A nanobody against a bacterial plasmid stabilization protein

We begin with a nanobody of 118 residues, sitting with all three of its CDR loops against a bacterial plasmid stabilization protein. Every structure and binding effect I describe is a computed prediction, and none has been measured.

Here is the target, which may be one domain of the protein: MDKVAKALKKFSAGEQSKIKKLLIRLKTGVLKDLDLKKLKGYDDIFRVRKGKIRILYKVNENNEIYILAIERRSDNIYNLK

And here is the starting design: EVQLVESGGGVVQPGGSLRLSCAASGFTFSRYYMYWYRQAAGIERELIATISPNGYTYYVDSVKGRFTISRDNSENTMYLQMNSLRAEDTGLYYCARAEINAPEPDYWGQGTLVTVSS

Here is the predicted structure of the unmutated complex.
């Protein structure tokens, strides 16, 4: 199962639409006005937030983006293990 | 030094086509996101299309289906094929580049003028 598809299952249809739009923006470099931050201690891991949604991703040496996590601010630490 | 040089602008009738080119030098072209912006008189520059280092593309709604962005990494050149041109497409067309994960472009070309009129 695609890691992104699995992560999306815990989100409402409206949230899924917002996440999909954000993922497209990340892949295509449409980053203006995004809350984007490089993670402390990592050269290649970044976080983007929009509303209560946070996406953690890695950029590899071939400039490909790998989604590491998709989270909601009102976290449940027992989500997806 | 980083340089971006646009070409291919001109005067064309509505419904016509133009192909813009952006010749890049002074950097490793294949590693950068590349962008086309346009600026009509009295309006801020607006993004119209992007292309990622590995060829992933994005278009704003007003040009989707009419414009095609492409790149040739062996020639350090980006292109914009513009079809079905309309009067509202008139403006200066700029190419731009950005670092990976940068929120805004860091280098811009001089612009090439596209005029769509009968």
């Amino acid at each position: 199962m695609d890691k992104v598809a699995k992560a999306l299952k815990k989100f409402s249809a409206g949230e899924q639409s917002k996440i999909k739009k954000l993922l497209i923006r990340l892949k295509t470099g449409v980053l203006k006005d995004l809350d984007l931050k490089k993670l402390k201690g990592y050269d290649d891991i970044f976080r983007v937030r929009k509303g209560k949604i946070r996406i953690l991703y890695k950029v590899n040496e071939n400039n490909e983006i790998y989604i590491l996590a998709i989270e909601r601010r009102s976290d449940n630490i027992y989500n997806l293990k | 030094e980083v340089q971006l040089v646009e070409s291919g602008g001109g005067v064309v009738q509505p419904g016509g086509s133009l192909r813009l080119s952006c010749a890049a030098s002074g950097f490793t072209f294949s590693r950068y996101y590349m962008y086309w912006y346009r600026q009509a008189a009295g309006i801020e520059r607006e993004l119209i299309a992007t292309i990622s280092p590995n060829g992933y593309t994005y278009y704003v709604d007003s040009v989707k289906g009419r414009f095609t962005i492409s790149r040739d990494n062996s020639e350090n050149t980006m292109y914009l094929q513009m079809n079905s041109l309309r009067a509202e497409d008139t403006g200066l067309y700029y190419c731009a580049r950005a670092e990976i994960n940068a929120p805004e472009p860091d280098y811009w070309g001089q612009g090439t003028l596209v005029t769509v009129s009968s």

Numbering runs sequentially along each chain, with no antibody scheme. The binder's Tyr33 and Tyr35 in CDR1, Leu47 in the framework, and Thr50, Tyr56 and Tyr58 in CDR2 gather around target residues Lys27 to Val30, where a helix runs into a loop. The binder's Arg31, Pro53 and Ile100 meet the target's Asn63, while Asn101 in CDR3 reaches the target's Phe46 and Tyr57. Each design is made from, and compared with, the best so far, which I call the reference.

The first design changes Tyr33 to Glu and Asn101 to Ser. For binding to the target, the pair is predicted to be about neutral. The pose, however, is different. Tyr33 hydrogen-bonds to the backbone of the target's Lys27, whereas Glu33 lies against its Tyr42 and forms a salt bridge with its Lys58, near the like charge of its Asp44. Ser101 loses the aromatic neighbours of Asn101. New contacts may offset the lost ones, and the reference stays.

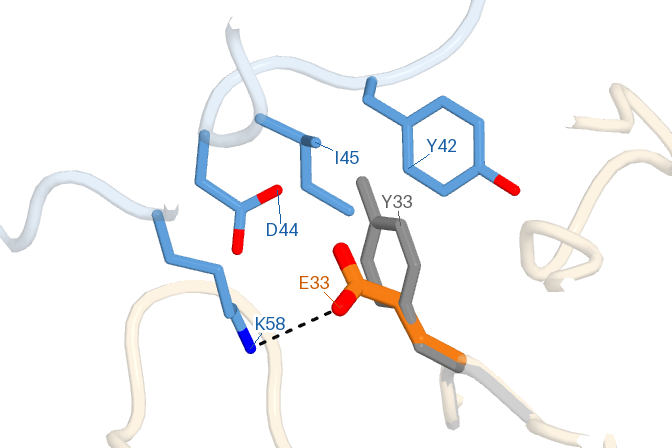
Tyr33 to Glu, with the old binder laid onto the new pose, the old side chain gray, the new one orange, and target Tyr42, Asp44 and Lys58 blue. Throughout, dashed lines are the polar contacts of just the one model drawn; the discussion ignores those that don't recur across predictions.

Next we take Tyr33 to Phe. In this variant, predicted recognition of the target is intact. Removing the hydroxyl removes the hydrogen bond, but the ring rests against the target's Lys27, Thr28 and Gly29. That bond seems dispensable here, though with no gain we keep tyrosine.

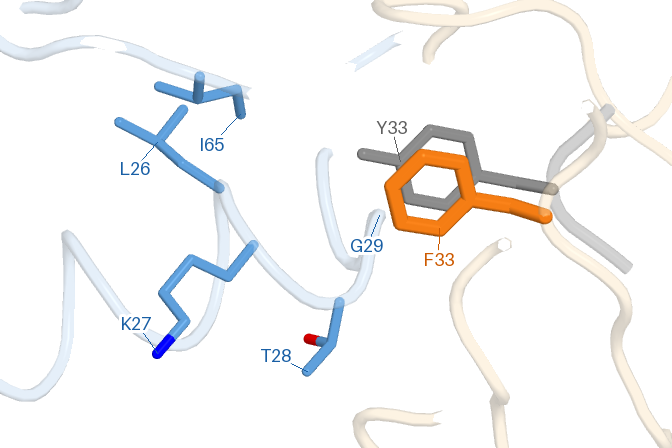
Tyr33 to Phe, beside target Lys27, Thr28 and Gly29.

When Tyr35 to Thr and Glu104 to Asp are introduced, the modelled complex is weaker. Tyr35 covers the target's Gly29 and bonds to its backbone, while Glu104 in CDR3 only grazes the target's Lys32. The variant has no reliable pose. Threonine may be too short to replace the ring, but we cannot separate the two edits.

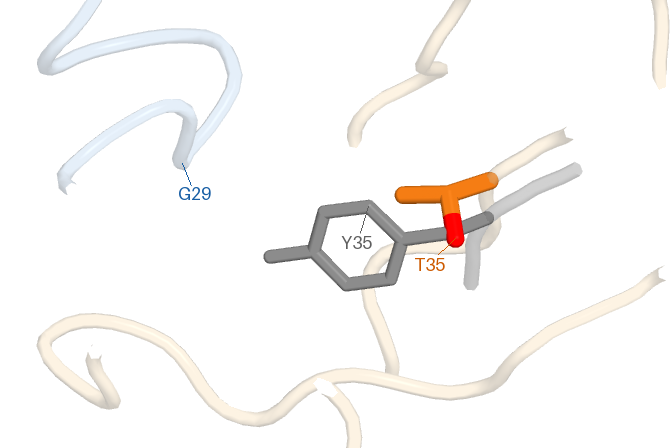
Tyr35 to Thr, with target Gly29.

The variant combining Tyr33 to Phe with Ala102 to Val shows essentially unchanged predicted binding. Phe33 again lies along the target's Lys27 to Gly29, and valine, like alanine, only brushes the target's Leu31. The binder's Pro103 now leans on that leucine, with no evident benefit.

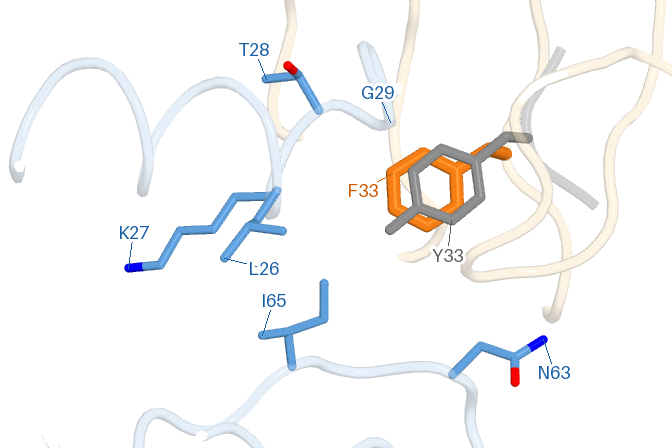
Tyr33 to Phe, among target Leu26 to Gly29, Asn63 and Ile65.

Now we change Ser52 to Glu and Tyr58 to Gln, both in CDR2. What this does, basically, is reduce predicted binding sharply. In the reference, Ser52 skims the target's Lys27, and Tyr58 covers its Thr28 and Val30. The variant cannot be placed with confidence, so crowding at 52 and loss of the ring at 58 are both only possible explanations.

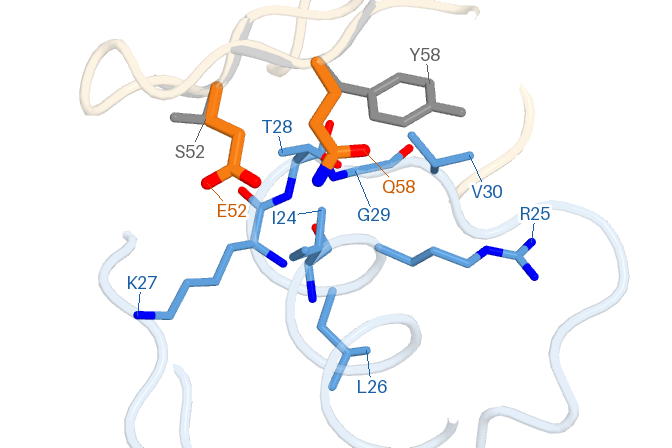
Tyr58 to Gln and Ser52 to Glu, laid onto the earlier pose, near target Lys27, Thr28 and Val30.

For Tyr35 to His, predicted affinity goes down, and no dependable pose emerges. Histidine is aromatic and can form hydrogen bonds, but it is smaller and more polar than tyrosine. Perhaps it cannot both cover the target's Gly29 and reach the backbone there.

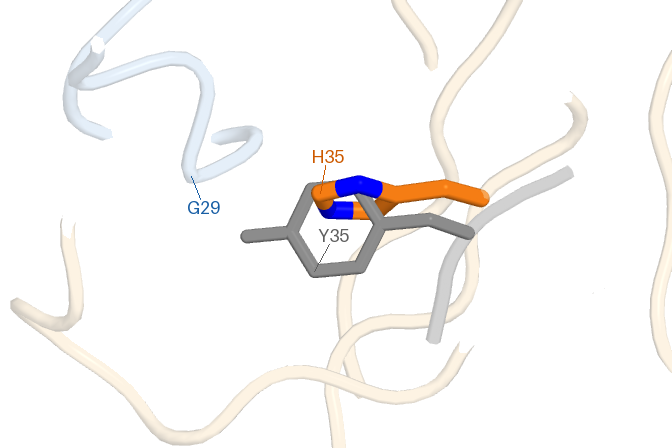
Tyr35 to His, with target Gly29.

For binding to the target, Arg31 to His is predicted to be neutral. The hydrogen bond to the target's Asn63 survives, as we might expect, since it comes from the backbone of CDR1. The binder's Asn101 adds a contact with the target's Leu36, but the starting design remains our reference.

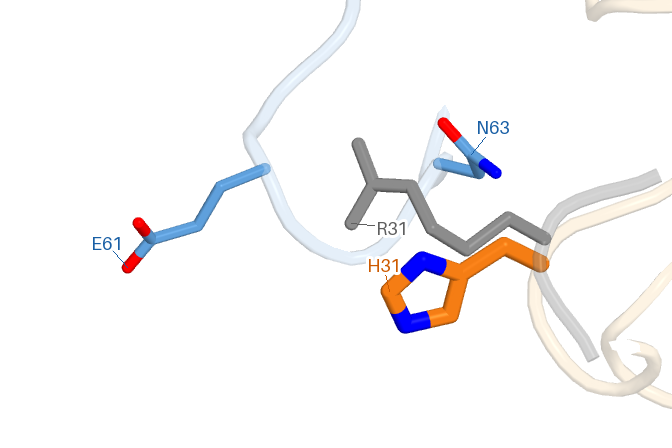
Arg31 to His, near target Glu61 and Asn63.

In the variant with Ser52 to His and Tyr58 to Phe, predicted recognition is much poorer. A ring replaces the small serine beside the target's Lys27, and the ring over its Thr28 and Val30 loses a hydroxyl. Bulk at 52 is a plausible cause, but without a credible pose the contacts cannot tell us.

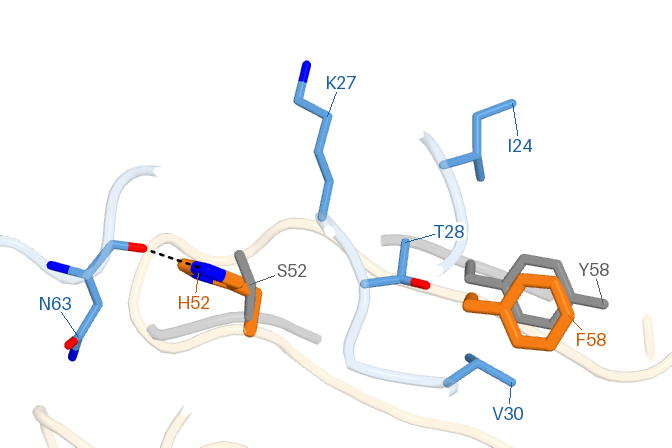
Tyr58 to Phe and Ser52 to His, with target Lys27, Thr28 and Val30.

When Arg31 to Lys and Pro103 to Tyr are introduced, the modelled complex is tighter. Lys31 keeps the backbone bond to the target's Asn63. Where Pro103 in CDR3 hardly reaches the target, Tyr103 lies against its Leu31 and Leu36 and hydrogen-bonds to the backbone of its Leu34 and Leu36. Elsewhere, binder Asn54 meets target Glu64, and binder Ile100 meets target Ile65. Tyrosine seems to suit this mix of greasy side chains and available backbone, although its effect is not isolated. Both edits enter the reference.

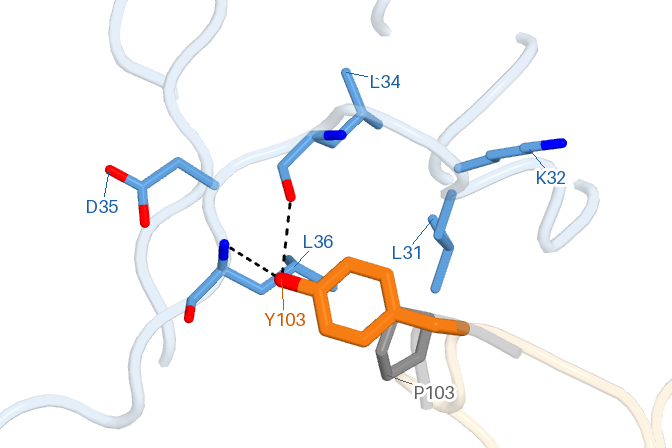
Pro103 to Tyr, beside target Leu31, Leu34 and Leu36.

The Ile100 to Glu variant shows greatly reduced predicted binding. Isoleucine nestles among the target's Val59, Asn63 and Ile65, and the glutamate variant has no trustworthy pose. The likely problem is the cost of burying a charge against hydrophobic side chains.

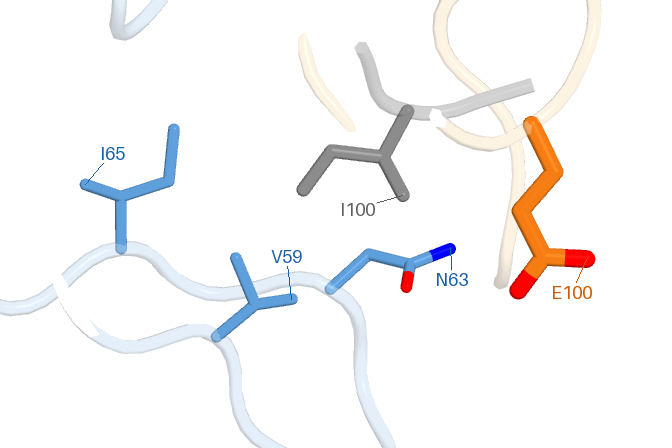
Ile100 to Glu, laid onto the earlier pose, with target Val59, Asn63 and Ile65.

What Ser52 to Gly and Asn54 to Gln do together is boost predicted binding. Position 52 still only skims the target's Lys27 and Thr28. Gln54, one carbon longer than asparagine, keeps contact with the target's Glu64 and adds a hydrogen bond to the backbone of its Ile65. Binder Lys31 gains contacts with target Glu61 and Asn62, and binder Tyr33 moves its hydrogen bond from the backbone of target Lys27 to that of Leu26. Extra reach at 54, extra room at 52, or both may help. We carry both forward.

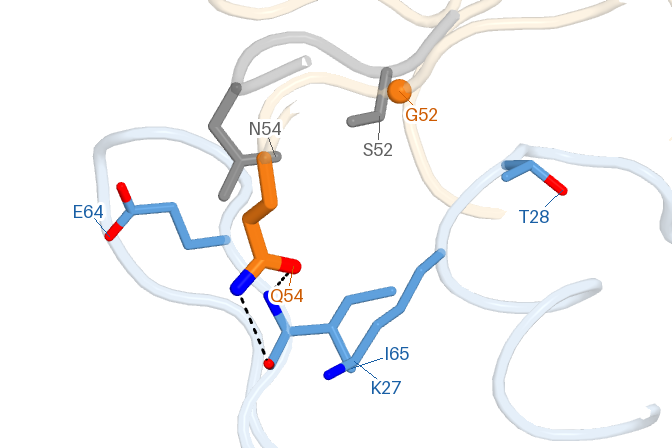
Asn54 to Gln and Ser52 to Gly, with target Lys27, Thr28, Glu64 and Ile65.

For Gly52 to Tyr, predicted affinity drops steeply. Glycine sits just within reach of the target's Lys27 and Thr28, and with tyrosine the pose becomes uncertain. This single edit suggests that there is little room here, however slight the original contact looks.

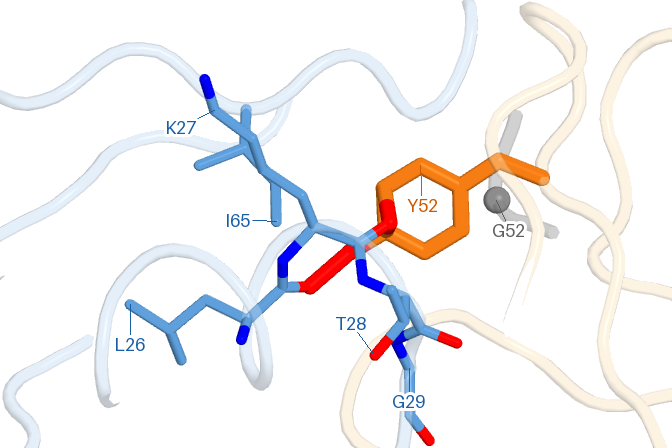
Gly52 to Tyr, near target Leu26 to Gly29 and Ile65.

For binding to the target, Thr50 to Ala is predicted to be beneficial. Threonine touches the target's Thr28 and bonds to its backbone, whereas alanine only grazes its Thr28 and Val30. But binder Tyr58 now also reaches target Ile24 and Arg25, and binder Tyr33 switches its bond to the backbone of target Asn63. The smaller residue may let its neighbours settle more favorably. This design becomes the reference.

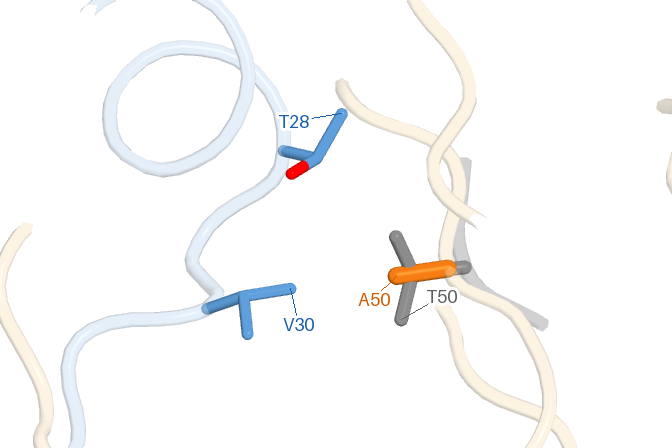
Thr50 to Ala, beside target Thr28 and Val30.

In the variant with Tyr35 to Trp and Ile100 to Val, predicted recognition is intact. Tryptophan still covers the target's Gly29, bonding instead to the backbone of its Thr28, and valine keeps all of isoleucine's partners. A large ring and a branched hydrophobic residue apparently suffice, but neither edit is kept.

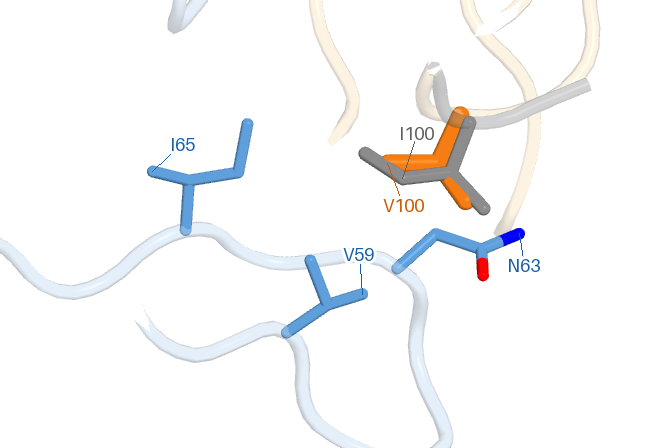
Ile100 to Val, among target Val59, Asn63 and Ile65.

When Lys31 to Gly and Tyr35 to Glu are introduced, the complex is predicted to be far weaker. We remove a side chain touching the target's Asn62 and swap the ring over its Gly29 for a charge. No reliable pose remains. The earlier edits at 35 make glutamate a suspect, though glycine could also loosen CDR1.

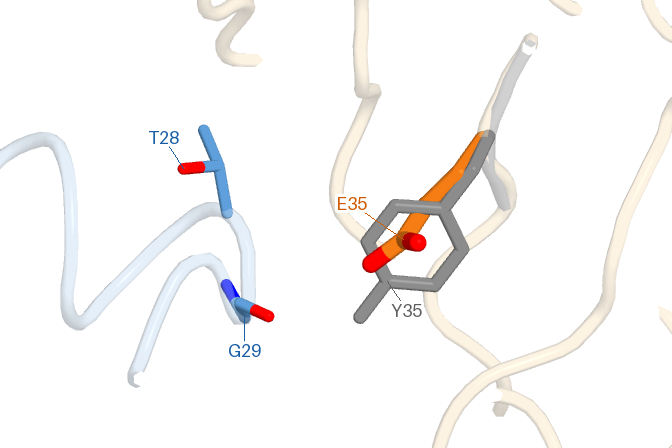
Tyr35 to Glu, laid onto the earlier pose, with target Thr28 and Gly29.

The design with Asn101 to Gly and Ala102 to Arg shows reduced predicted binding. Asn101 touches the target's Leu36 and Phe46 and hydrogen-bonds to its Tyr57, and Ala102 brushes its Gly29 and Leu31, but neither new residue holds a lasting contact. Binder Tyr103 also loses its bonds to the target backbone, and binder Ile100 loses target Ile65, so the disturbance seems to spread along CDR3.

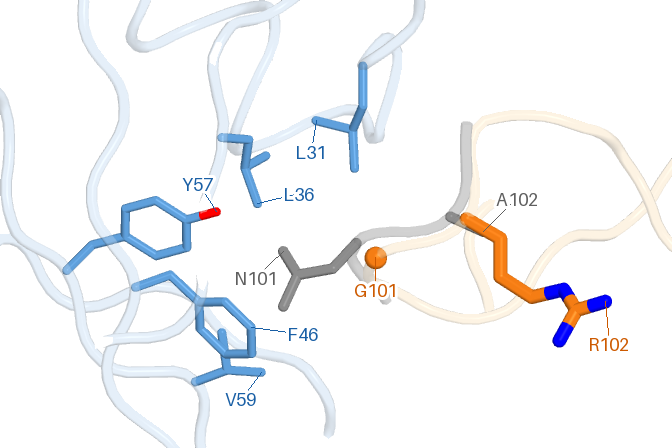
Asn101 to Gly and Ala102 to Arg, near target Leu31, Leu36, Phe46 and Tyr57.

Now we change Tyr58 to Val and Ala102 to Thr. What this does is cut predicted binding severely. Valine still touches the target's Thr28 and Val30 but falls short of its Ile24 and Arg25, and Thr102 finds no stable partner. Although binder Tyr103 gains target Gly29, binder Tyr35 no longer rests on it, and binder Ile100 loses target Val59 and Ile65. The ring at 58 may help seat the whole binder, but either edit could be responsible.

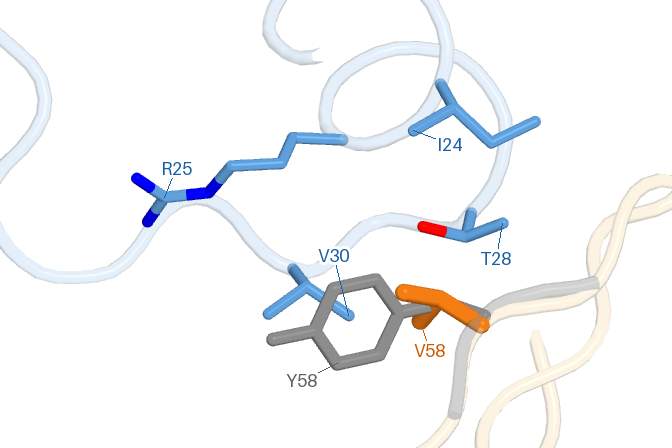
Tyr58 to Val, with target Ile24, Arg25, Thr28 and Val30.

The best design overall therefore carries Arg31 to Lys, Thr50 to Ala, Ser52 to Gly, Asn54 to Gln and Pro103 to Tyr. It is predicted to bind far better than the start, and its interface is modelled with confidence.

Here is its sequence: EVQLVESGGGVVQPGGSLRLSCAASGFTFSKYYMYWYRQAAGIERELIAAIGPQGYTYYVDSVKGRFTISRDNSENTMYLQMNSLRAEDTGLYYCARAEINAYEPDYWGQGTLVTVSS

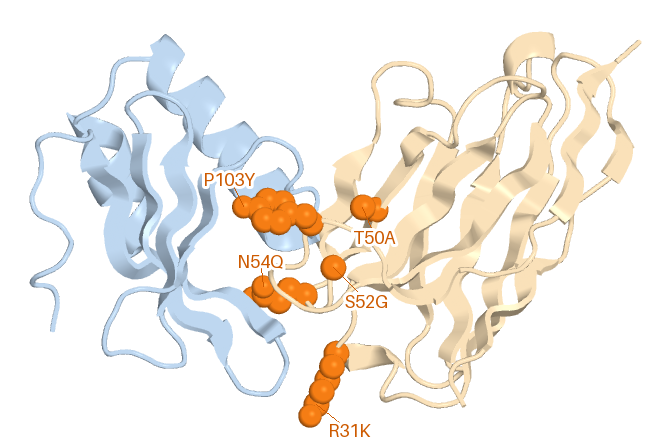
The whole final complex, with the target pale blue, the binder pale orange, and the side chains that differ from the start as orange spheres.

So what does this target want from a binder? Along its Ile24 to Val30, the predictions favor large aromatic rings at binder positions 35 and 58, with small residues at 50 and 52, while 33 is more forgiving. Around the target's Val59 to Ile65, they favor a branched hydrophobic residue at binder position 100, alongside a backbone bond from 31. They also favor designs with Gln54 and Tyr103 bonding to the target's backbone and Asn101 bonding to its Tyr57, although none of those positions is tested alone. What they advise against is bulk at 52, a negative charge at 100, a smaller polar residue at 35 and, less certainly, replacing the tyrosine at 58.